User: How can a small protein grip a surface where charged and amide side chains mingle with aromatic rings, much of it on loops? The target is glucuronosyl-N-acetylgalactosaminyl-proteoglycan 4-beta-N-acetylgalactosaminyltransferase from Cytophagales, and the binder is a 73-residue minibinder.

Target sequence: MIIPVPVVSVICLCYNHERFLAEALDSVLAQTYPNIEIIILDDASTDNSVAIIQEYCRRFPHLQFIQNSSNLGSCRAFNRAFKQSTGKYIIDFATDDVLLPNRITEQVQCFADLPEDYGVVYTNAILINEASQPIRPFYQILPNGKRYLEPVSGWIYEFLVRKYFISTPTMLIKRTVLEKLNGYNEELVYEDFDFWVRSSRYFQYYFLDKILTKRRLHPQQQSRQLYKKQDKQLASTVLVCQTALQLNRTTQENAALTFRVKYEFRKAVSTCNFKEALALAQLLQQLQSLNGVYKLAAILIQWQQKLF

Starting binder: MNEFEAMLVRKLLGDDFKVAPAGPESVLFYLDKEQVEYLRDYLGAENVQYWPDGDKYYVQINRDDDEVLELLF

Here is the predicted structure of the unmutated complex.
């Protein structure tokens, strides 16, 4: 007698991944888990990615392919593919990464042992170079004996607001989480901080201490844009911090957000993103924490903006 | 491994290096041997981990944000 197993939807998001895409797709096809829905979305690639995807679809007729006519960005692209998915569990899979063969089996089994209010299982990862050779684990023990990042299980909202500790590609997500949230926030240029903040308000997270994903590193020219104005990622972070303020329930959660907003304020000032710095100062004021050096810095920025 | 660490490495080494995003707030520096040795001498060997990749290295700085800010400012 064969017992049915829940469907897992792997949403493969591709944008100019011709160098890595075949290895990524092969890793999904090589999973030991038997019940996988594979949806490949190309977000208007300009390299050979689409041709590679079309050949996989010819070889494996069960693959679904969505081709965007223009680049929508990760949030909109994911949401489009998610709307076509039927799985009980969802993987947001970038096609420059690699799944280990037992990933889906292990994460589904992990969910089977968890209470119903767990919505996400995430894991360790191994960082790999462009030749797919291992570099180091994502979670590592430092020379001083401390772990570089401390993964947390349970109600993670407060810890997550204070500091990021999740390796995004490692998440297996219950469909009900994404349905509750109405997917990723399409106003943002990245998905993960907002998803963590919104989802952890309603669902528990579980850390499965195994390496089940290879996360690829892409060395890029150290940005001449390190001090660029109008950092779109920082603007998105301001919006997520505003959402967290609305979601906070306790003094401890407000303290965690205060810590985060102070960090982001220093980042905004150091990168000359003064619009975002002033929005973050306003958040500190709402948290009753705009004082000292932060208040002085905000005043000086207001004077500078007034003169120009 | 964040914006402040990138600013510190740029202050110490100039513009001649690459970085690899390793997480939402995490980067690894992609440096040659001489650059790694300089950072280890300046920051202390225990505060700079590295992993070889051919003739280059992925490099991590293990200092608190406050310590990095003090070295910058």
């Amino acid at each position: 007698m064969i017992i049915p197993v829940p469907v897992v939807s792997v949403i493969c998001l591709c944008y100019n991944h011709e160098r890595f895409l075949a290895e990524a797709l092969d890793s999904v096809l090589a999973q030991t888990y038997p019940n996988i829905e594979i949806i490949i979305l190309d977000d208007a690639s300009t390299d050979n990615s689409v041709a590679i995807i079309q050949e996989y679809c010819r070889r494996f007729p069960h693959l679904q392919f969505i081709q965007n006519s223009s680049n929508l960005g990760s949030c909109r692209a994911f949401n489009r593919a998610f709307k076509q998915s039927t799985g009980k569990y969802i993987i947001d899979f970038a096609t420059d990464d690699v799944l280990l063969p037992n990933r889906i089996t292990e994460q589904v089994q992990c969910f089977a042992d968890l209470p119903e209010d767990y919505g996400v299982v995430y894991t360790n990862a191994i960082l790999i170079n462009e030749a797919s050779q291992p570099i180091r684990p994502f979670y590592q023990i430092l020379p001083n004996g401390k772990r570089y990042l401390e993964p947390v299980s349970g109600w993670i909202y407060e810890f997550l607001v204070r500091k990021y500790f999740i390796s995004t590609p490692t998440m297996l997500i219950k469909r009900t989480v994404l349905e509750k949230l109405n997917g990723y926030n399409e106003e943002l240029v990245y998905e993960d901080f907002d998803f963590w903040v919104r989802s952890s308000r309603y669902f528990q997270y579980y850390f499965l201490d195994k390496i089940l994903t290879k996360r690829r590193l892409h060395p890029q020219q150290q940005s001449r844009q390190l001090y660029k104005k109008q950092d779109k990622q920082l603007a998105s972070t301001v919006l997520v911090c505003q959402t967290a303020l609305q979601l906070n329930r306790t003094t401890q959660e407000n303290a965690a957000l205060t810590f985060r907003v102070k960090y982001e304020f220093r980042k905004a000032v150091s990168t000359c993103n003064f619009k975002e710095a002033l929005a973050l100062a306003q958040l500190l004021q709402q948290l009753q924490s705009l004082n000292g050096v932060y208040k002085l810095a905000a005043i000086l920025i207001q004077w500078q903006q007034k003169l120009f | 491994m964040n914006e402040f660490e990138a600013m510190l490495v740029r202050k110490l080494l100039g513009d001649d290096f690459k970085v690899a995003p390793a997480g939402p707030e995490s980067v690894l520096f992609y440096l040659d041997k001489e650059q790694v040795e300089y950072l280890r001498d300046y920051l202390g060997a225990e505060n700079v981990q590295y992993w070889p990749d051919g003739d280059k290295y992925y490099v991590q700085i293990n200092r608190d944000d406050d310590e990095v800010l003090e070295l910058l400012f």

Model: Polar groups that give up water need new partners, while nonpolar surfaces need a close fit. All structures and outcomes here are computed predictions, plausible but untested by experiment.

User: Taking the starting binder as the parent, what does F4L+A20V do?

Model: It is predicted to diminish binding. In the binder's first helix, Phe4 lies against target Tyr263, Arg266, Lys267 and Ser270, whereas the smaller leucine only grazes Ser270. Val20, in the first strand, keeps alanine's contacts with target Leu217 and Pro219, but nearby Phe17 loses its backbone hydrogen bond to target Gln222. Either mutation could be responsible.

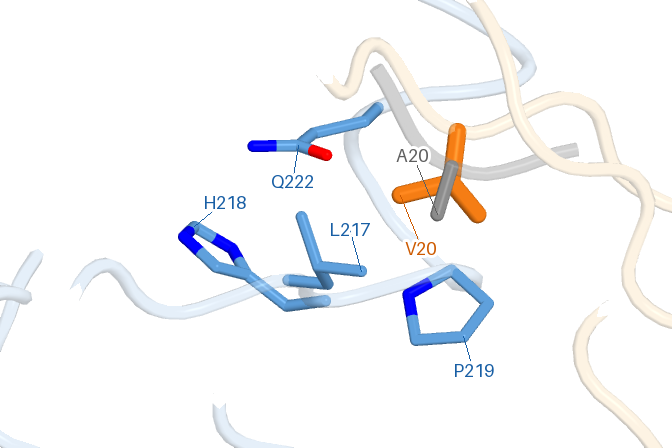
A20V beside target Leu217, His218, Pro219 and Gln222, with the old side chain gray, the new one orange and target residues blue. The close-ups each come from a single predicted structure, whose polar contacts are dashed; the text counts only contacts that most of the models share.

User: What about M7W+V19E?

Model: Predicted affinity decreases sharply, and the mutant has no reliable docked position. The parent's helical Met7 touches target Ser270, while Val19 pairs its backbone with target Gln220 and leans on Gln222. Tryptophan may be too bulky, or glutamate costly to shield from water.

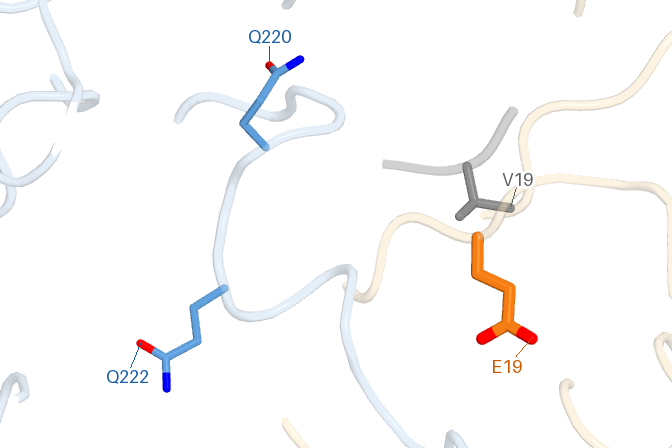
V19E with target Gln220 and Gln222.

User: And D15N+F17I, in the loop before the first strand?

Model: This pair is expected to reduce affinity greatly. Position 15 has only glancing contact either way. Ile17 keeps the backbone bond to target Gln222 and adds one to Gln221, but loses phenylalanine's packing against Gln222. The ring may matter, though the loss of Asp15's charge could also contribute.

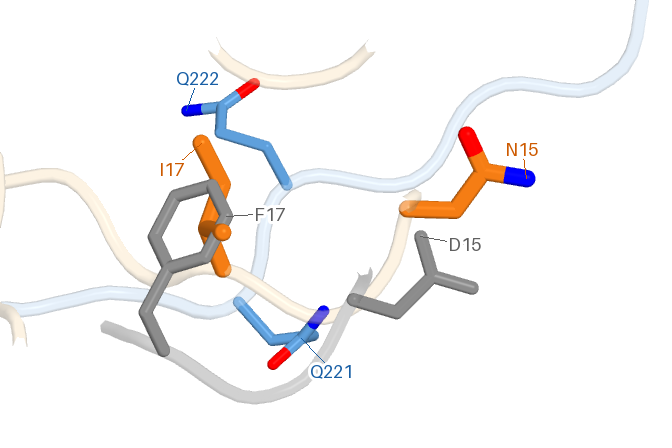
F17I and D15N near target Gln221 and Gln222.

User: How does K18R+Q49F fare?

Model: It is predicted to diminish binding severely, leaving no trustworthy model of the complex. The parent's Lys18 runs along target Pro219, Gln220 and Gln221, and Gln49, in the third strand, touches target Pro143. Both replacements are bulkier, but the contacts do not show which is at fault.

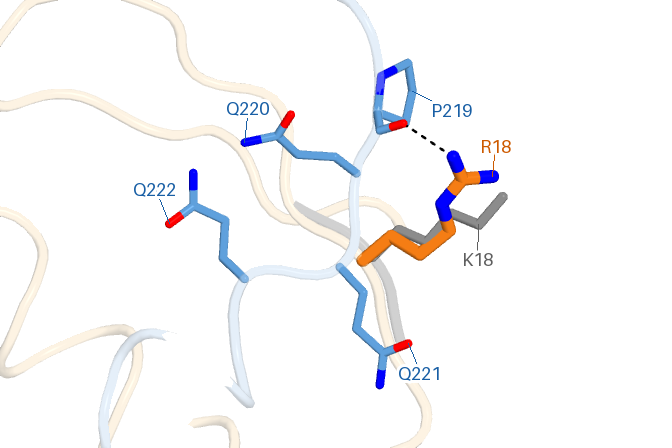
K18R alongside target Pro219, Gln220, Gln221 and Gln222.

User: What happens with V19T+Q60H?

Model: Predicted affinity falls steeply, and the binding geometry becomes uncertain. Threonine keeps valine's shape but puts a hydroxyl where a methyl was, near target Gln222. In the fourth strand, histidine may fail to reproduce Gln60's hydrogen bond to target Arg136. Both mutants with a polar residue 19 fare badly, although each carries a second mutation.

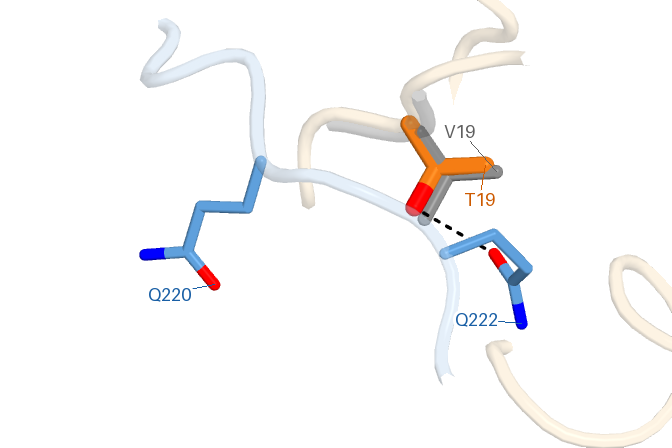
V19T next to target Gln220 and Gln222.

User: What does E3Y do?

Model: It is predicted to boost binding. Glu3, in the first helix, touches target Lys267 and Thr271. Tyrosine keeps those contacts, adds Tyr227 and Ser270, and hydrogen-bonds to Ser270. Its broad ring and polar tip apparently outweigh neighboring Phe4's lost contacts with target Lys267 and Ser270. This mutant becomes the parent.

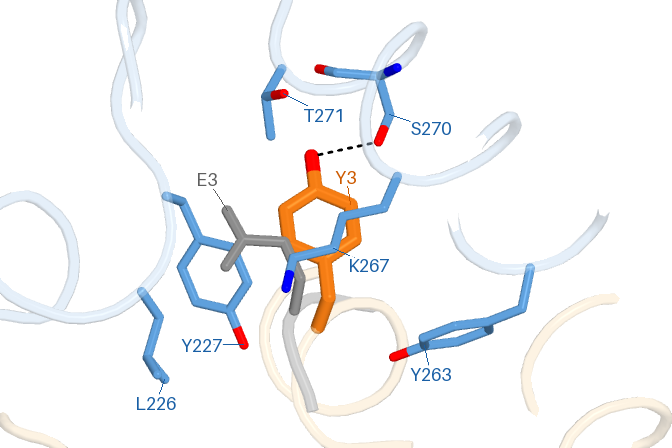
E3Y among target Leu226, Tyr227, Tyr263, Lys267, Ser270 and Thr271.

User: How about A20P on that parent?

Model: A large decrease in affinity is predicted, with no dependable binding arrangement. Ala20 sits against target Leu217 and Pro219, right beside Val19's backbone pairing. Proline lacks an amide hydrogen and restricts the backbone, so it probably distorts this strand.

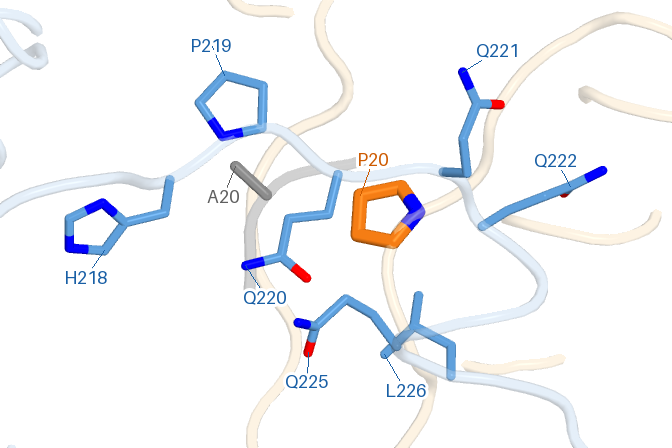
A20P superimposed on the parent's pose, with target His218, Pro219, Gln220, Gln221, Gln222, Gln225 and Leu226.

User: And Q49Y+Q60K?

Model: Together they are expected to reduce affinity substantially. Tyr49 adds target Leu142 to the existing Pro143 contact. Lys60 still touches target Tyr148 and now hydrogen-bonds to it, but loses glutamine's bonds to Arg136 and Gln140. Lysine cannot accept a hydrogen bond from arginine and shares its charge, a plausible cause, though Tyr49 may contribute.

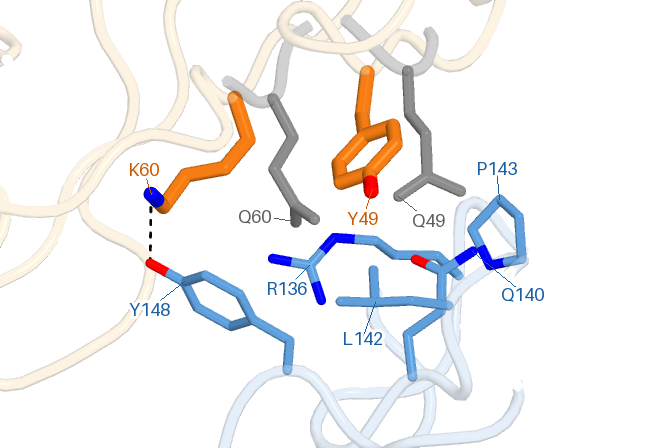
Q60K and Q49Y with target Arg136, Gln140, Leu142, Pro143 and Tyr148.

User: What is the effect of L28W?

Model: Predicted affinity decreases markedly. Leu28, in the second strand, touches target Leu217, and tryptophan reaches Leu127 and Arg136 as well. However, binder Gln60 loses its hydrogen bond to target Gln140. The large ring may crowd this polar network, so extra contact need not mean a better fit.

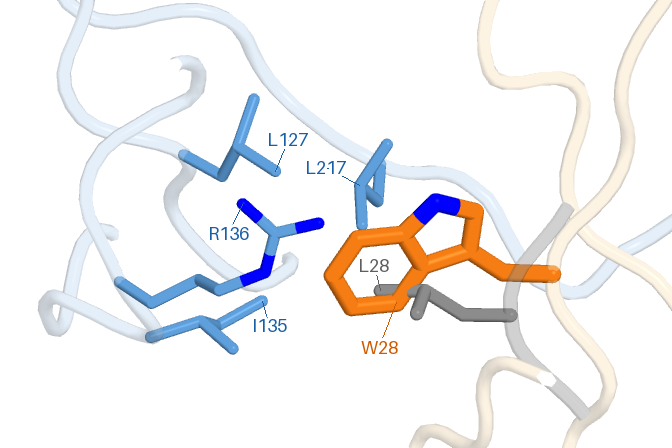
L28W amid target Leu127, Ile135, Arg136 and Leu217.

User: What about F17D?

Model: This mutation is predicted to diminish binding drastically, and no convincing complex emerges. Phe17 rests against target Gln222, and aspartate replaces that broad surface with a small charged group. Together with the Ile17 mutant, this suggests that the loop benefits from the ring.

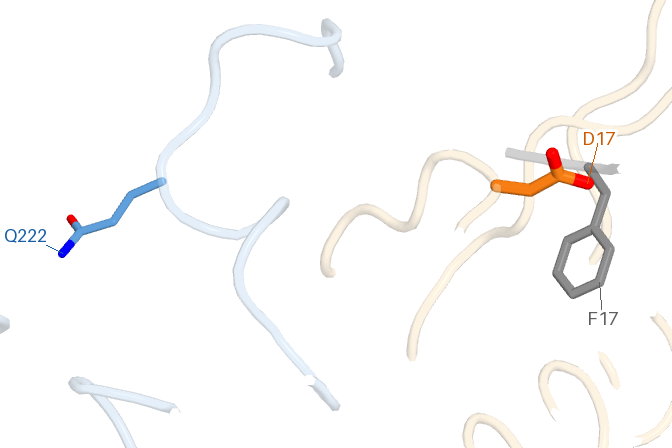
F17D beside target Gln222.

User: How does M1V+A22E compare?

Model: Predicted affinity is essentially unchanged. Val1 gives up methionine's contact with target Tyr263. Glu22, in the first strand, keeps the backbone bond to target Arg215 and adds a salt bridge with Arg136. The effects may cancel, or both may be small. The parent stays.

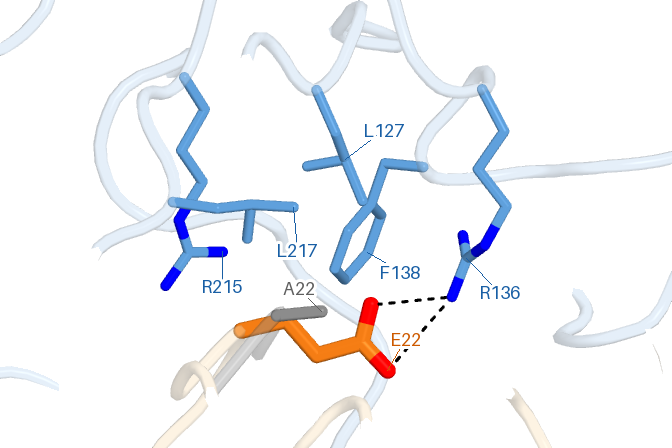
A22E with target Leu127, Arg136, Phe138, Arg215 and Leu217.

User: And P24L+L69Q?

Model: The pair is expected to enhance affinity. Pro24, in a binder loop, touches target Tyr164 and Trp196, and leucine extends to Tyr190 and Phe193 too. Gln69, in the third helix, only brushes target Arg266, where leucine had no lasting contact. Better filling of the aromatic cluster is the likelier explanation, though it is not isolated. Both mutations are carried forward.

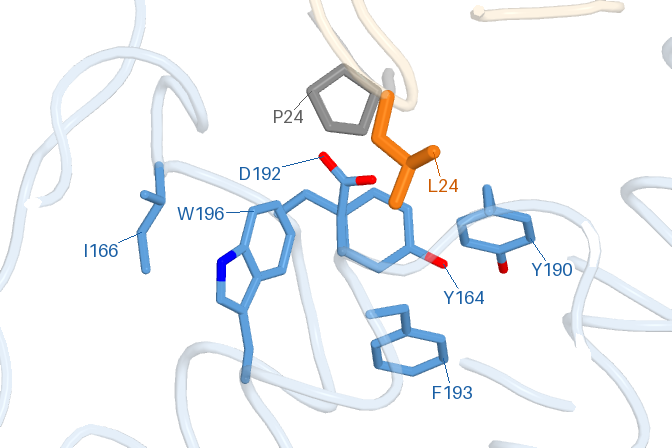
P24L among target Tyr164, Ile166, Tyr190, Asp192, Phe193 and Trp196.

User: What does S26D+Y58F do?

Model: Predicted affinity increases. Ser26, in the second strand, has no consistent target contact, whereas aspartate forms a salt bridge with target Arg136 and a hydrogen bond to Tyr148. Phe58, in the fourth strand, keeps tyrosine's contacts with target Asn129, Ile135, Leu217 and Pro219, so the hydroxyl seems dispensable. Elsewhere, binder Ala6 gains a backbone bond to target Tyr227, while Leu28 and Gln49 lose contact with target Leu217 and Gln140, respectively. Asp26 plausibly helps, but the credit cannot be divided. This is the new parent.

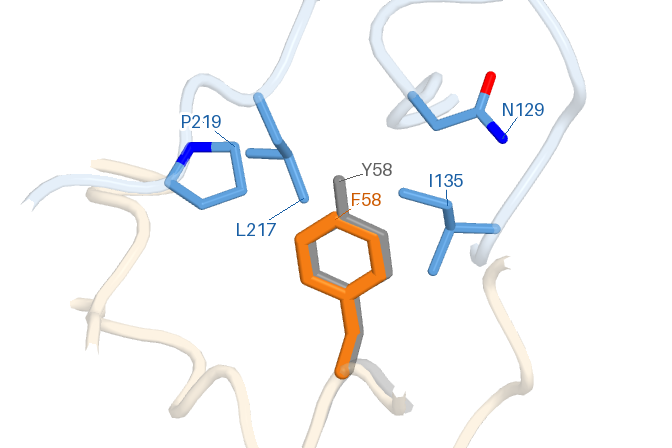
Y58F against target Asn129, Ile135, Leu217 and Pro219.

User: What about Y3E+L24P?

Model: Restoring these starting residues is predicted to diminish binding. Glu3 loses tyrosine's contacts with target Tyr227 and Ser270 and the backbone bond to Tyr263, and lies near the like charge of target Asp231. Pro24 retains target Tyr164 and Trp196 but loses Tyr190 and Asp192. This agrees with the earlier gains, and the parent stays.

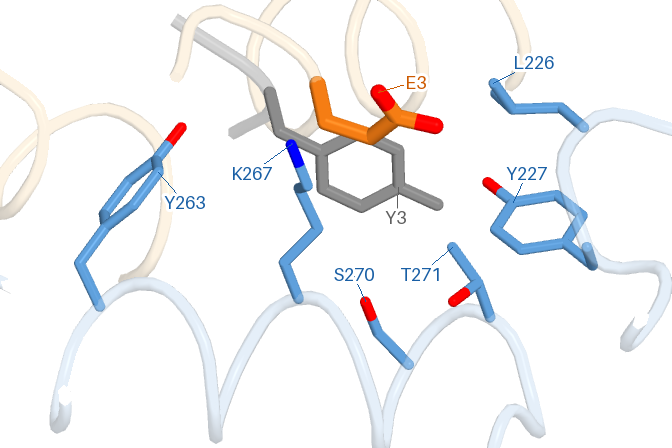
Y3E with target Leu226, Tyr227, Tyr263, Lys267, Ser270 and Thr271.

User: Which design is best overall?

Model: The one carrying E3Y+P24L+S26D+Y58F+L69Q. Its predicted affinity is far above the starting binder's, and its interface is modelled with confidence.

Final binder: MNYFEAMLVRKLLGDDFKVAPAGLEDVLFYLDKEQVEYLRDYLGAENVQYWPDGDKYFVQINRDDDEVQELLF

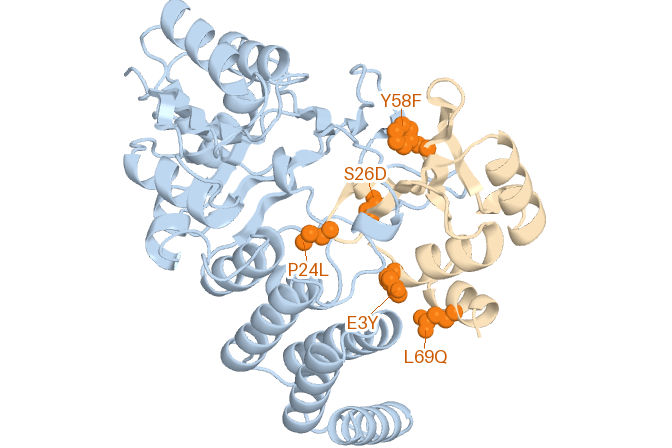
The final complex, with the target pale blue, the binder pale orange and side chains that differ from the start as orange spheres.

User: So what does this target want from a binder?

Model: The predictions favor backbone pairing of binder residues 17 and 19 with target Gln222 and Gln220, supported by phenylalanine at 17, probably valine at 19, and alanine at 20. They favor tyrosine at 3, reaching target Tyr227 and Ser270, and probably a ring at 4 against Tyr263.

With less certainty, because these mutations come in pairs, they favor leucine at 24 in the target's aromatic cluster, and aspartate at 26 and glutamine at 60 to partner target Arg136. Either phenylalanine or tyrosine at 58 covers target Ile135, Leu217 and Pro219.

The clearest things to avoid are aspartate at 17, proline at 20 and tryptophan at 28. Polar residues at 19, aromatics at 49 and lysine or histidine at 60 are also suspect, although none is tried alone.